# Designing a minibinder against a ring-hydroxylating dioxygenase

The target is the alpha subunit of a bacterial aromatic ring-hydroxylating dioxygenase.

Target sequence: MGLRDTCGTLHENWYAACTSAELGTKKPLGRTILEEMLVVYRDMAGQPVALIDRCLHRNALLSEGDVFAGCIGCPYHGWTYNSQGQCVHIPSEGPERAIRPDKTLQSFPCMERDGLVWVYMGDPDNIRNEPFRMPFYKEKGWRSYYMITTFANGVTNLVENFMDVPHTVFVHSKWFRNQTRTEGEALVTRTATSVEIEYFHQDSIGFTERALNPKGLPMTHTDKFFMPNVTRVDYTYGDARNFVISSQITPVNQWESQVYTAIAFRFGWLNAIAEPFMRWYTRVVIEQDVRIMAIQSKALKRYGPQFMSTEADLVHEWIESLRDYAECGEQGDAPVPAAKRIRFWI

Starting binder: DEEEEKFKKRMRRIEKMAERLQKAATDGEADEEELEEMSEELYEEMEKLMKMNRRMRRRRRRDGDDDDAEELEEELMKFFFVIFLLFLANF

The predicted pose of the binder on its target:
């Protein structure tokens, strides 16, 4: 299993490179997406710009340089590039500023949306999609915030983790060893670009449930995966209370991903009370996942993926089917849309 | 010190605001809009406290007192958890 095979080659997509809040007007940021090193900065109009993070002169990192007048200057010898990546100044040649057509950096389509800066990693002349819309961002009545988390694992394994209910009993609570739950039922649905799980008859009482739904209002729970790399988990409590977790998983390399998690919730006037607790709690929970994903990656590095599945793993198999089909260039038989009920104990 | 005393003073202010809000919600004398306004005012104070805590933690880390910075963060987290518990019945 090679580094590229695990990281994947799904370049014809938009990936989150940073949050809007991280990208100020004075300093550039260095980011790696699909093993490509990028510099991201804001031009004079405040619009995000993404260029390859490699000065054409002697390969110094432009992300360690300076932003001025809508340009980025290399920290080594001062070669300066405009927002289209064109070199406009070489200090050793004198004070003249003029475009040098043969000295142009690779530029990446870049936009800002829903509090994230998105970069298209594919052919800039053949953009085939738009960035995923992060649900409820700044929508009236909702509160939301981002968590940024580095995982020592690849996109597919993280998607599976974020879509997985059975591990929550063990990874997120060591107190539930033999609390046998009722048998649960779920409907798993696969489309050409997504996998959804709708859970029925869930009576599980975890810490999250007791904290956010102590009155035991009717609850719904769905998990959704969207190609290539997005998960969304929805909880509703009664008619008017919602908690939504949306994760955009940016592949850095085979064994590293940068996850942008939007936490959005709607509890009416209780929003303000809930937010500090939610920020703390969600950070605690995601760090437990960081730990278990690192543990899994150790065995994966040694043995490769050697999985044996049970009925509860149907969702993972269907996610893998969509991602593998895309990775092979959509060759052969496309995964067929389907729906199946599964049963599980949690 | 002066900064730490201001931090504790704001904590007490937040506690009083939270108690008034919880009581207003329980007594039924405030409508939804009034409760929302009160809760936003409370959040603004909690946000100021979070900013103060971050500044205090950065100062401790610059001075090499990483353990003290961790204690400051834990104190804030416990405080917000206590505030959250005050409203458990309202959820």
């Amino acid at each position: 299993m090679g580094l590229r095979d695990t990281c994947g080659t799904l370049h014809e997509n938009w990936y989150a490179a940073c949050t809007s809040a991280e990208l100020g007007t004075k300093k550039p940021l260095g980011r790696t997406i699909l093993e490509e090193m990028l510099v991201v900065y804001r031009d004079m109009a405040g619009q995000p710009v993404a260029l390859i993070d490699r000065c054409l002169h002697r390969n110094a990192l432009l992300s360690e340089g300076d932003v001025f007048a809508g340009c980025i200057g290399c920290p080594y010898h001062g070669w300066t590039y405009n927002s289209q990546g064109q070199c406009v100044h070489i200090p050793s040649e004198g004070p003249e500023r003029a475009i040098r057509p043969d000295k142009t950096l690779q530029s990446f389509p870049c936009m800002e949306r829903d509090g994230l800066v998105w970069v298209y990693m594919g052919d800039p002349d053949n953009i085939r999609n738009e960035p995923f819309r992060m649900p409820f961002y700044k929508e009236k009545g909702w509160r939301s915030y981002y968590m940024i988390t580095t995982f020592a694992n690849g996109v597919t394994n993280l998607v599976e983790n974020f879509m997985d209910v059975p591990h929550t009993v063990f990874v997120h609570s060591k107190w539930f060893r033999n609390q046998t739950r009722t048998e649960g039922e779920a409907l798993v649905t696969r489309t050409a670009t997504s996998v959804e799980i709708e859970y029925f008859h869930q009576d599980s009482i975890g810490f999250t449930e007791r904290a956010l739904n102590p009155k035991g209002l009717p609850m719904t729970h769905t998990d959704k995966f969207f190609m290539p790399n997005v998960t969304r988990v929805d909880y509703t409590y009664g008619d008017a209370r919602n908690f939504v977790i949306s994760s955009q998983i940016t592949p850095v390399n085979q064994w590293e991903s940068q996850v942008y998690t939007a936490i959005a919730f709607r509890f009416g006037w209780l929003n303000a009370i809930a937010e500090p607790f939610m920020r703390w709690y969600t950070r605690v929970v995601i760090e437990q996942d960081v730990r278990i994903m690192a543990i899994q990656s150790k065995a994966l590095k040694r043995y490769g993926p050697q999985f044996m599945s049970t009925e509860a793993d149907l969702v993972h198999e269907w996610i893998e089917s969509l991602r593998d089909y895309a990775e092979c260039g959509e060759q052969g038989d496309a995964p067929v849309p389907a729906a199946k009920r599964i049963r599980f104990w949690i | 010190d002066e900064e730490e005393e201001k931090f504790k003073k704001r904590m007490r202010r937040i506690e009083k605001m939270a108690e008034r809000l919880q009581k207003a919600a329980t007594d039924g004398e405030a409508d939804e809009e009034e409760l929302e306004e009160m809760s936003e005012e409370l959040y603004e104070e909690m946000e100021k406290l979070m900013k103060m805590n971050r500044r205090m933690r950065r100062r401790r880390r610059r001075d090499g007192d990483d353990d003290d910075a961790e204690e400051l963060e834990e104190e804030l987290m416990k405080f917000f958890f206590v505030i959250f518990l005050l409203f458990l019945a309202n959820f």

Every structure and binding effect described here is computed, and none has been measured.

## L35F + F84R + A89V

What happens when L35F + F84R + A89V goes into the starting binder, our first template? Binder Leu35 rests on the target's Trp269, Phe84 sits among Ala211, Leu212, Ala274 and Phe277, and Ala89 grazes Lys215. (Residues numbered above 91 always belong to the target.)

The mutant is predicted to bind much worse and has no reliable pose. A charged arginine in that nonpolar pocket is a plausible cause, though the mutations cannot be separated.

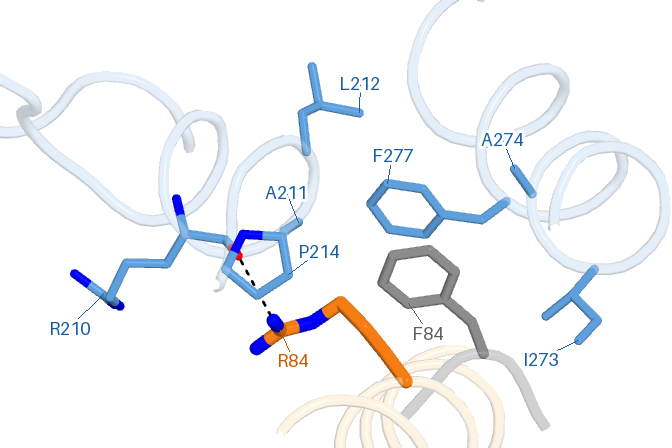
F84R near Ala211, Leu212 and Phe277, with the old side chain gray, the new one orange and target residues blue. Throughout, dashed lines are the polar contacts of just the one model drawn; the text counts only contacts that most of the models share.

## E40I + I83K + F84H + F87W

How does the binder take E40I + I83K + F84H + F87W? Glu40 forms a salt bridge with the target's Arg143, Ile83 has no lasting contact, Phe84 fills its pocket, and Phe87 lies against Trp269, Leu270 and Ile273.

Predicted binding is much worse, with no dependable placement. Losing the salt bridge while putting polar histidine among oily side chains may be too much.

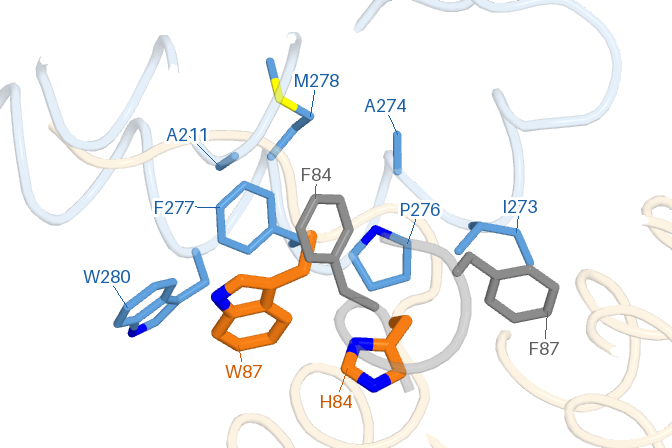
F84H and F87W laid onto the template's pose, near Ala211, Ile273 and Phe277.

## L21V + L35M + A89W + F91M

Does L21V + L35M + A89W + F91M change the fit? Leu21 and Leu35 both touch Trp269, and Leu21 also reaches Ile273. Ala89 skims Lys215, while the terminal Phe91 meets Pro214, Phe267 and Leu270, plus Ala274, and hydrogen-bonds to Arg241 through its backbone.

This mutant is predicted to bind much worse. Val21 and Met35 keep Trp269, but Val21 misses Ile273. Trp89 takes up Pro214, and Met91 moves toward Lys215 and Trp269. Leaving Phe267 uncovered may contribute.

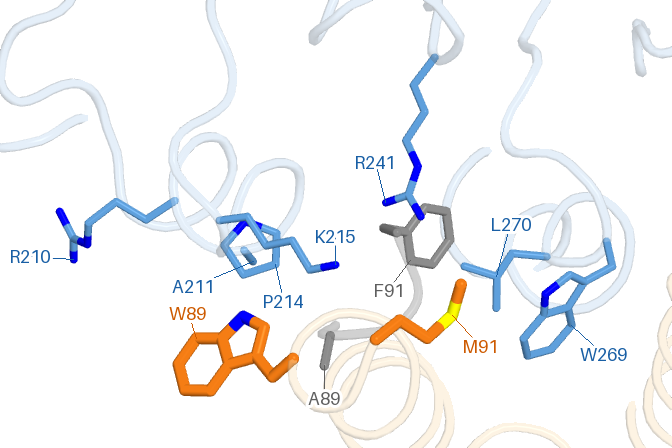
F91M and A89W near Pro214, Lys215 and Trp269, with the old binder laid onto the new pose.

## L21R + E40K + L88M + F91I

What about L21R + E40K + L88M + F91I? Leu21 covers Trp269 and Ile273, Glu40 pairs with Arg143, Leu88 touches Ala211 and Pro214, and Phe91 reaches Phe267.

The prediction is for much worse binding, without a trustworthy pose. Arg21 brings charge to a hydrophobic patch and Lys40 could repel Arg143, so either may be responsible.

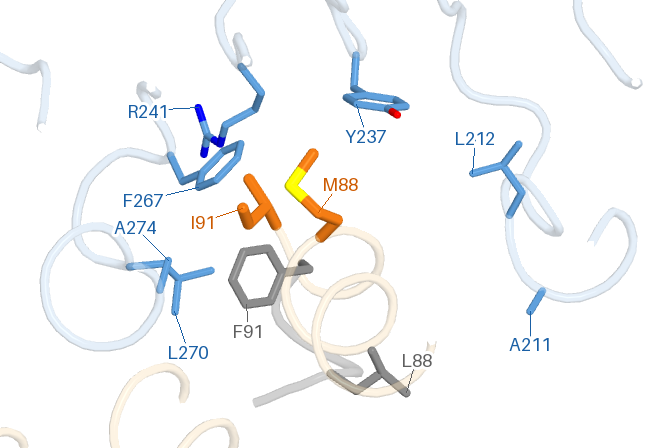
F91I and L88M near Leu212, Arg241 and Phe267.

## F80Y + I83V + F87L

Do the conservative swaps F80Y + I83V + F87L matter? On the binder's third helix, Phe80 leans on Pro276, Ile83 makes no regular contact, and Phe87 spans Trp269, Leu270 and Ile273.

The mutant is predicted to bind worse. Tyr80 only brushes Pro276, and Leu87 no longer reaches Trp269. Thinner packing probably outweighs a new salt bridge between Glu73 and the target's Arg283.

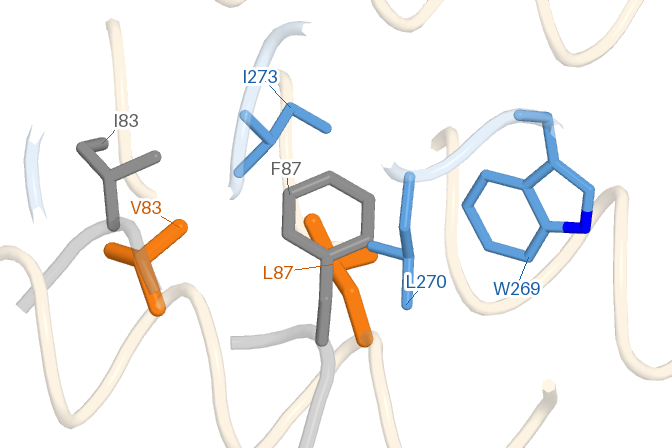
F87L and I83V beside Trp269, Leu270 and Ile273.

## E40R + F87V + L88V + F91Y

Where does E40R + F87V + L88V + F91Y lead? It replaces Arg143's partner Glu40 and three residues near the binder's end: Phe87 on Trp269 and Leu270, Leu88 on Ala211 and Pro214, and Phe91 on Phe267.

Much worse binding is predicted. Arg40 forms no salt bridge and just grazes Ala272, Val87 loses Leu270, and Val88 trades Ala211 for Leu270. Tyr91 shifts toward Lys215, and the short valines seem unable to cover the surface it vacates.

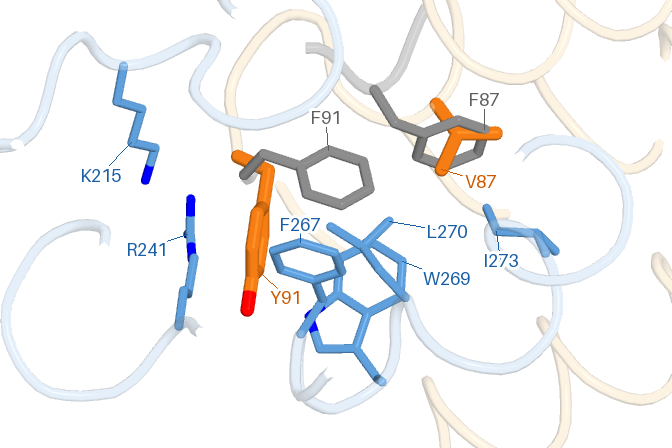
F91Y and F87V near Lys215, Trp269 and Leu270, with the old binder laid onto the new pose.

## E40I + M46G + F84V

What does E40I + M46G + F84V do? Glu40 holds Arg143, Met46 lies on Pro276, and Phe84 occupies the pocket by Ala274 and Phe277.

The mutant is expected to bind much worse, and no convincing pose emerges. Glycine removes a packing side chain and may loosen the second helix, while valine may be too short for the pocket.

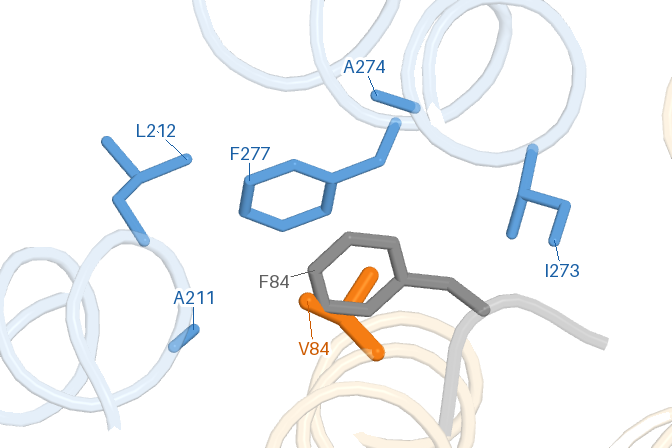
F84V near Ala211, Ala274 and Phe277.

## E40Y + L88M + F91N

How does E40Y + L88M + F91N fare? Again, Glu40 pairs with Arg143, Leu88 touches Ala211 and Pro214, and Phe91 covers Phe267 while bonding to Arg241.

This mutant is predicted to bind better and becomes the template. Tyr40 hydrogen-bonds to Arg143 and touches Ala272. Met88 reaches Leu212, Pro214 and Phe267, packs against Arg241 and takes over the backbone hydrogen bond to it. Asn91 touches Trp269 and bonds to Lys215 through its backbone.

Flexible methionine appears to inherit Phe91's job. However, L88M was also in an earlier mutant with much worse predicted binding, so the credit belongs to the combination.

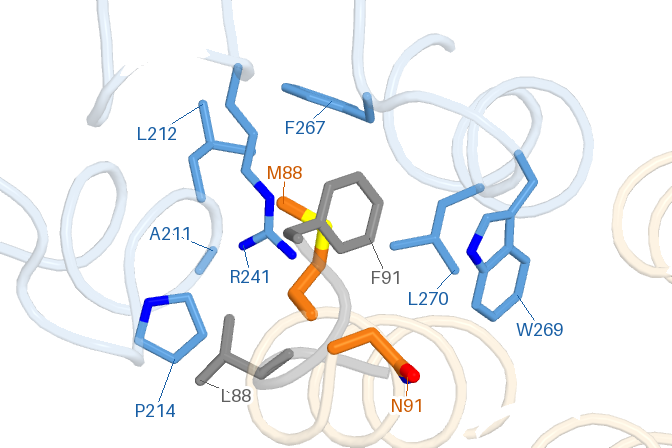
F91N and L88M near Leu212, Arg241 and Phe267, with the old binder laid onto the new pose.

## M77E + F81Y + F84L

What follows from M77E + F81Y + F84L? In the new template, Met77 touches Trp280, Phe81 meets Phe207, Ala211 and Phe277, and Phe84 contacts Leu212, Ala274 and Phe277.

Binding is predicted to be much worse, and the pose is unresolved. A carboxylate at 77 and a hydroxyl at 81 may be costly to bury against these aromatic rings.

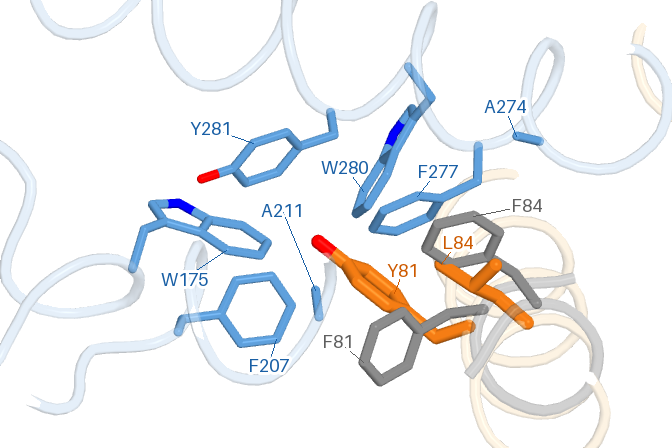
F81Y and F84L laid onto the template's pose, near Phe207, Phe277 and Trp280.

## E74L + M77Y + L85V

Does E74L + M77Y + L85V make a difference? Glu74 has no persistent target contact, Met77 rests on Trp280, and Leu85 touches Pro214.

The mutant is predicted to bind better and takes over as the template. Leu74 and Tyr77 both press on Trp280, while Val85 touches Ala211 as well as Pro214. Fuller coverage of the tryptophan's broad ring is a likely reason, though no mutation is tested alone.

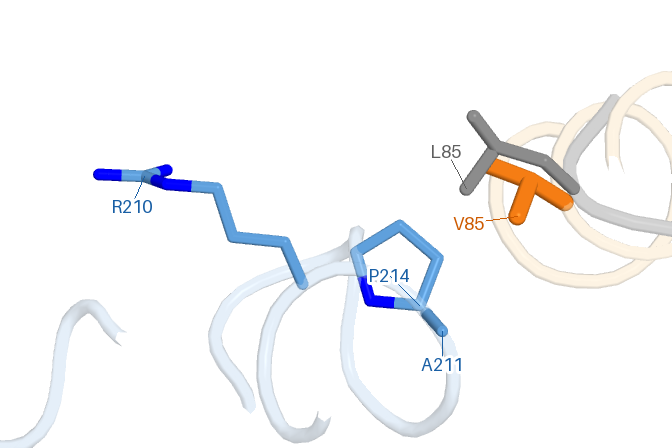
L85V beside Arg210, Ala211 and Pro214.

## Q22E + M46Q + E70D

What is the effect of Q22E + M46Q + E70D? Of the three old residues, only Met46 consistently touches the target, at Ile273 and Pro276.

Predicted binding gets worse. Gln46 keeps Pro276 but loses Ile273, and Glu22 and Asp70 stay off the target. The lost contact may matter, but effects within the binder's helices are also possible.

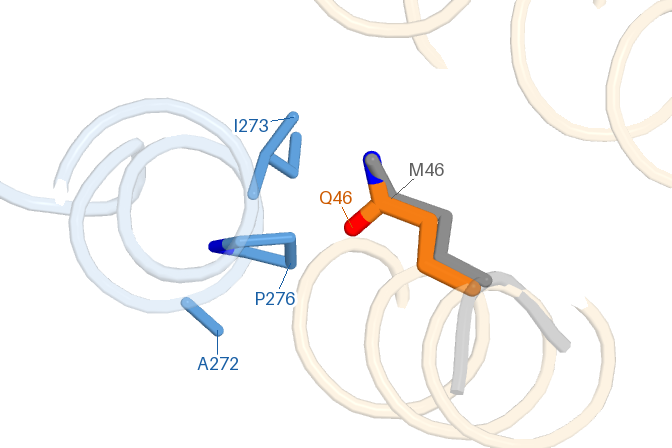
M46Q near Ala272, Ile273 and Pro276.

## L35W + F84V + A89W + N91F

How does the interface respond to L35W + F84V + A89W + N91F? Leu35 and Asn91 touch Trp269, Ala89 touches Pro214, and Phe84 now contacts Leu212, Phe267, Ala274 and Phe277.

This one is predicted to bind much worse, with no credible pose. The added rings may crowd the edges while Val84 underfills the pocket, and Phe91 could compete with Met88 for space.

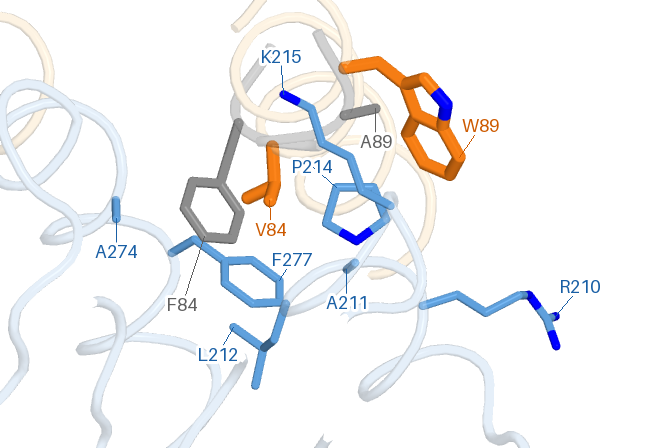
F84V and A89W near Leu212, Pro214 and Phe277.

## L42I + M46Q + K78G + F84L

What comes of L42I + M46Q + K78G + F84L? Leu42 touches Ile273, Met46 spans Ile273 and Pro276, Lys78 has no stable contact, and Phe84 sits in its pocket.

The mutant is predicted to bind better, so it is the new template. Ile42 keeps Ile273, and Gln46 hydrogen-bonds to that residue's backbone while staying on Pro276. Gly78 remains off the target, and Leu84 touches only Ala274.

The hydrogen bond may help, but the contacts do not fully explain the gain. M46Q and F84L each appeared earlier in mutants predicted to bind worse, so their value seems to depend on context.

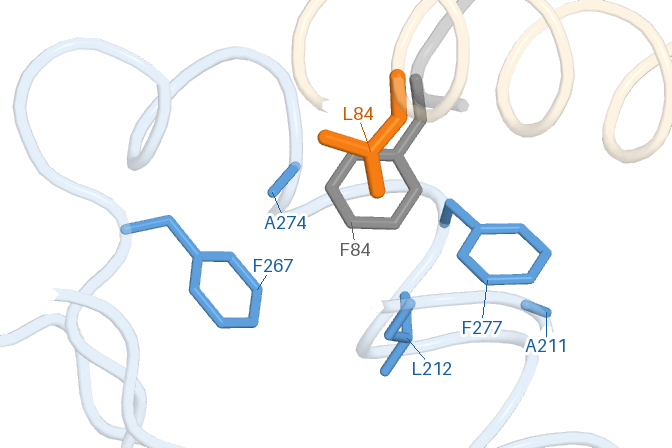
F84L near Leu212, Ala274 and Phe277.

## L21E + F80M + L84Y

What does L21E + F80M + L84Y bring? Leu21 touches Trp269, Phe80 lies on Pro276, and Leu84 meets Ala274.

The outcome is much worse predicted binding. Glu21 and Met80 keep their partners, and Tyr84 adds Phe267, Phe277 and Ala211, hydrogen-bonding to the alanine's backbone. Met88, however, loses Leu212. The extra contacts may not repay the cost of placing a charge against Trp269.

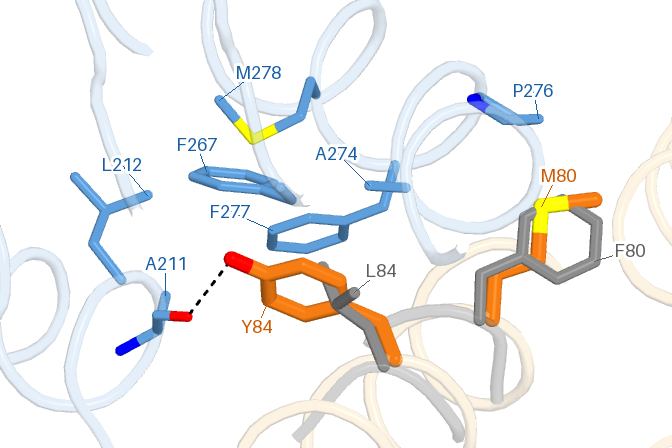
L84Y and F80M near Ala211, Pro276 and Phe277.

## L21Q + S39L + Y43L

How does L21Q + S39L + Y43L play out? Leu21 rests on Trp269, Ser39 hydrogen-bonds to Trp269's backbone and touches Ile273, and Tyr43 covers Ala272 and Pro276.

The mutant is predicted to bind much worse. Gln21 leaves the target, Leu39 touches Trp269 and Ile273 without the hydrogen bond, and Leu43 trades Pro276 for Ile273. Binder Ala25, Leu35 and Glu36 all lose Trp269, suggesting that the cradle around it has opened.

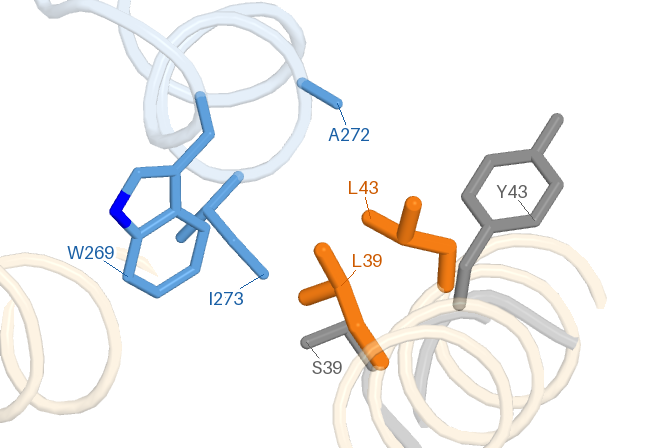
S39L and Y43L near Trp269, Ala272 and Ile273, with the old binder laid onto the new pose.

## The resulting design

The best design combines E40Y + L88M + F91N, E74L + M77Y + L85V and L42I + M46Q + K78G + F84L. It is predicted to bind much better than the starting binder, and its modelled interface is confident.

Final binder: DEEEEKFKKRMRRIEKMAERLQKAATDGEADEEELEEMSYEIYEEQEKLMKMNRRMRRRRRRDGDDDDAEELELELYGFFFVILVLFMANN

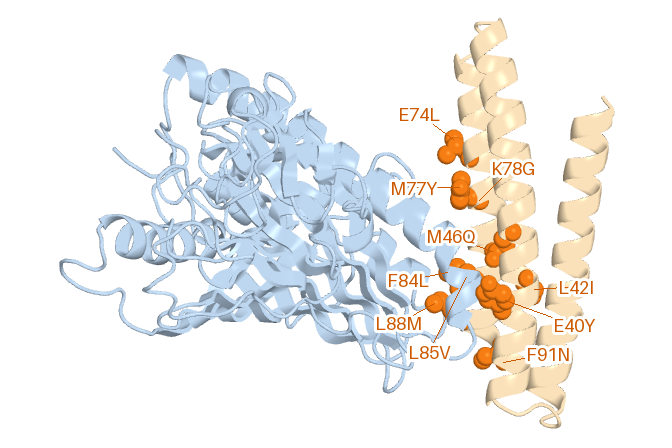
The final complex, with the target pale blue, the binder pale orange and side chains that differ from the start as orange spheres.

## What this target wants

The predictions favor broad nonpolar packing along the target's surface from Trp269 to Trp280. Trp269 is best held by Leu21, Ala25, Leu35 and Phe87, with a small hydrogen-bond donor, Ser39, at its backbone. Ile273 and Pro276 suit Ile42, Tyr43 and Phe80, along with Gln46 when it can reach Ile273's backbone. Trp280 favors leucine at 74 and an aromatic ring at 77.

Toward the binder's end, the models favor Phe81 against Phe207 and Phe277, phenylalanine or leucine at 84, and a long, flexible Met88 reaching Leu212 and Phe267, paired with polar Asn91. Tyr40 shows no steady contact in the final model, so Arg143 looks optional.

The predictions discourage charged or polar residues at 21 and 84, valine at 84, positive charge at 40, smaller side chains at 87 and tryptophan at 89. Each was tested only alongside other mutations, so these are tendencies to recheck in any new template.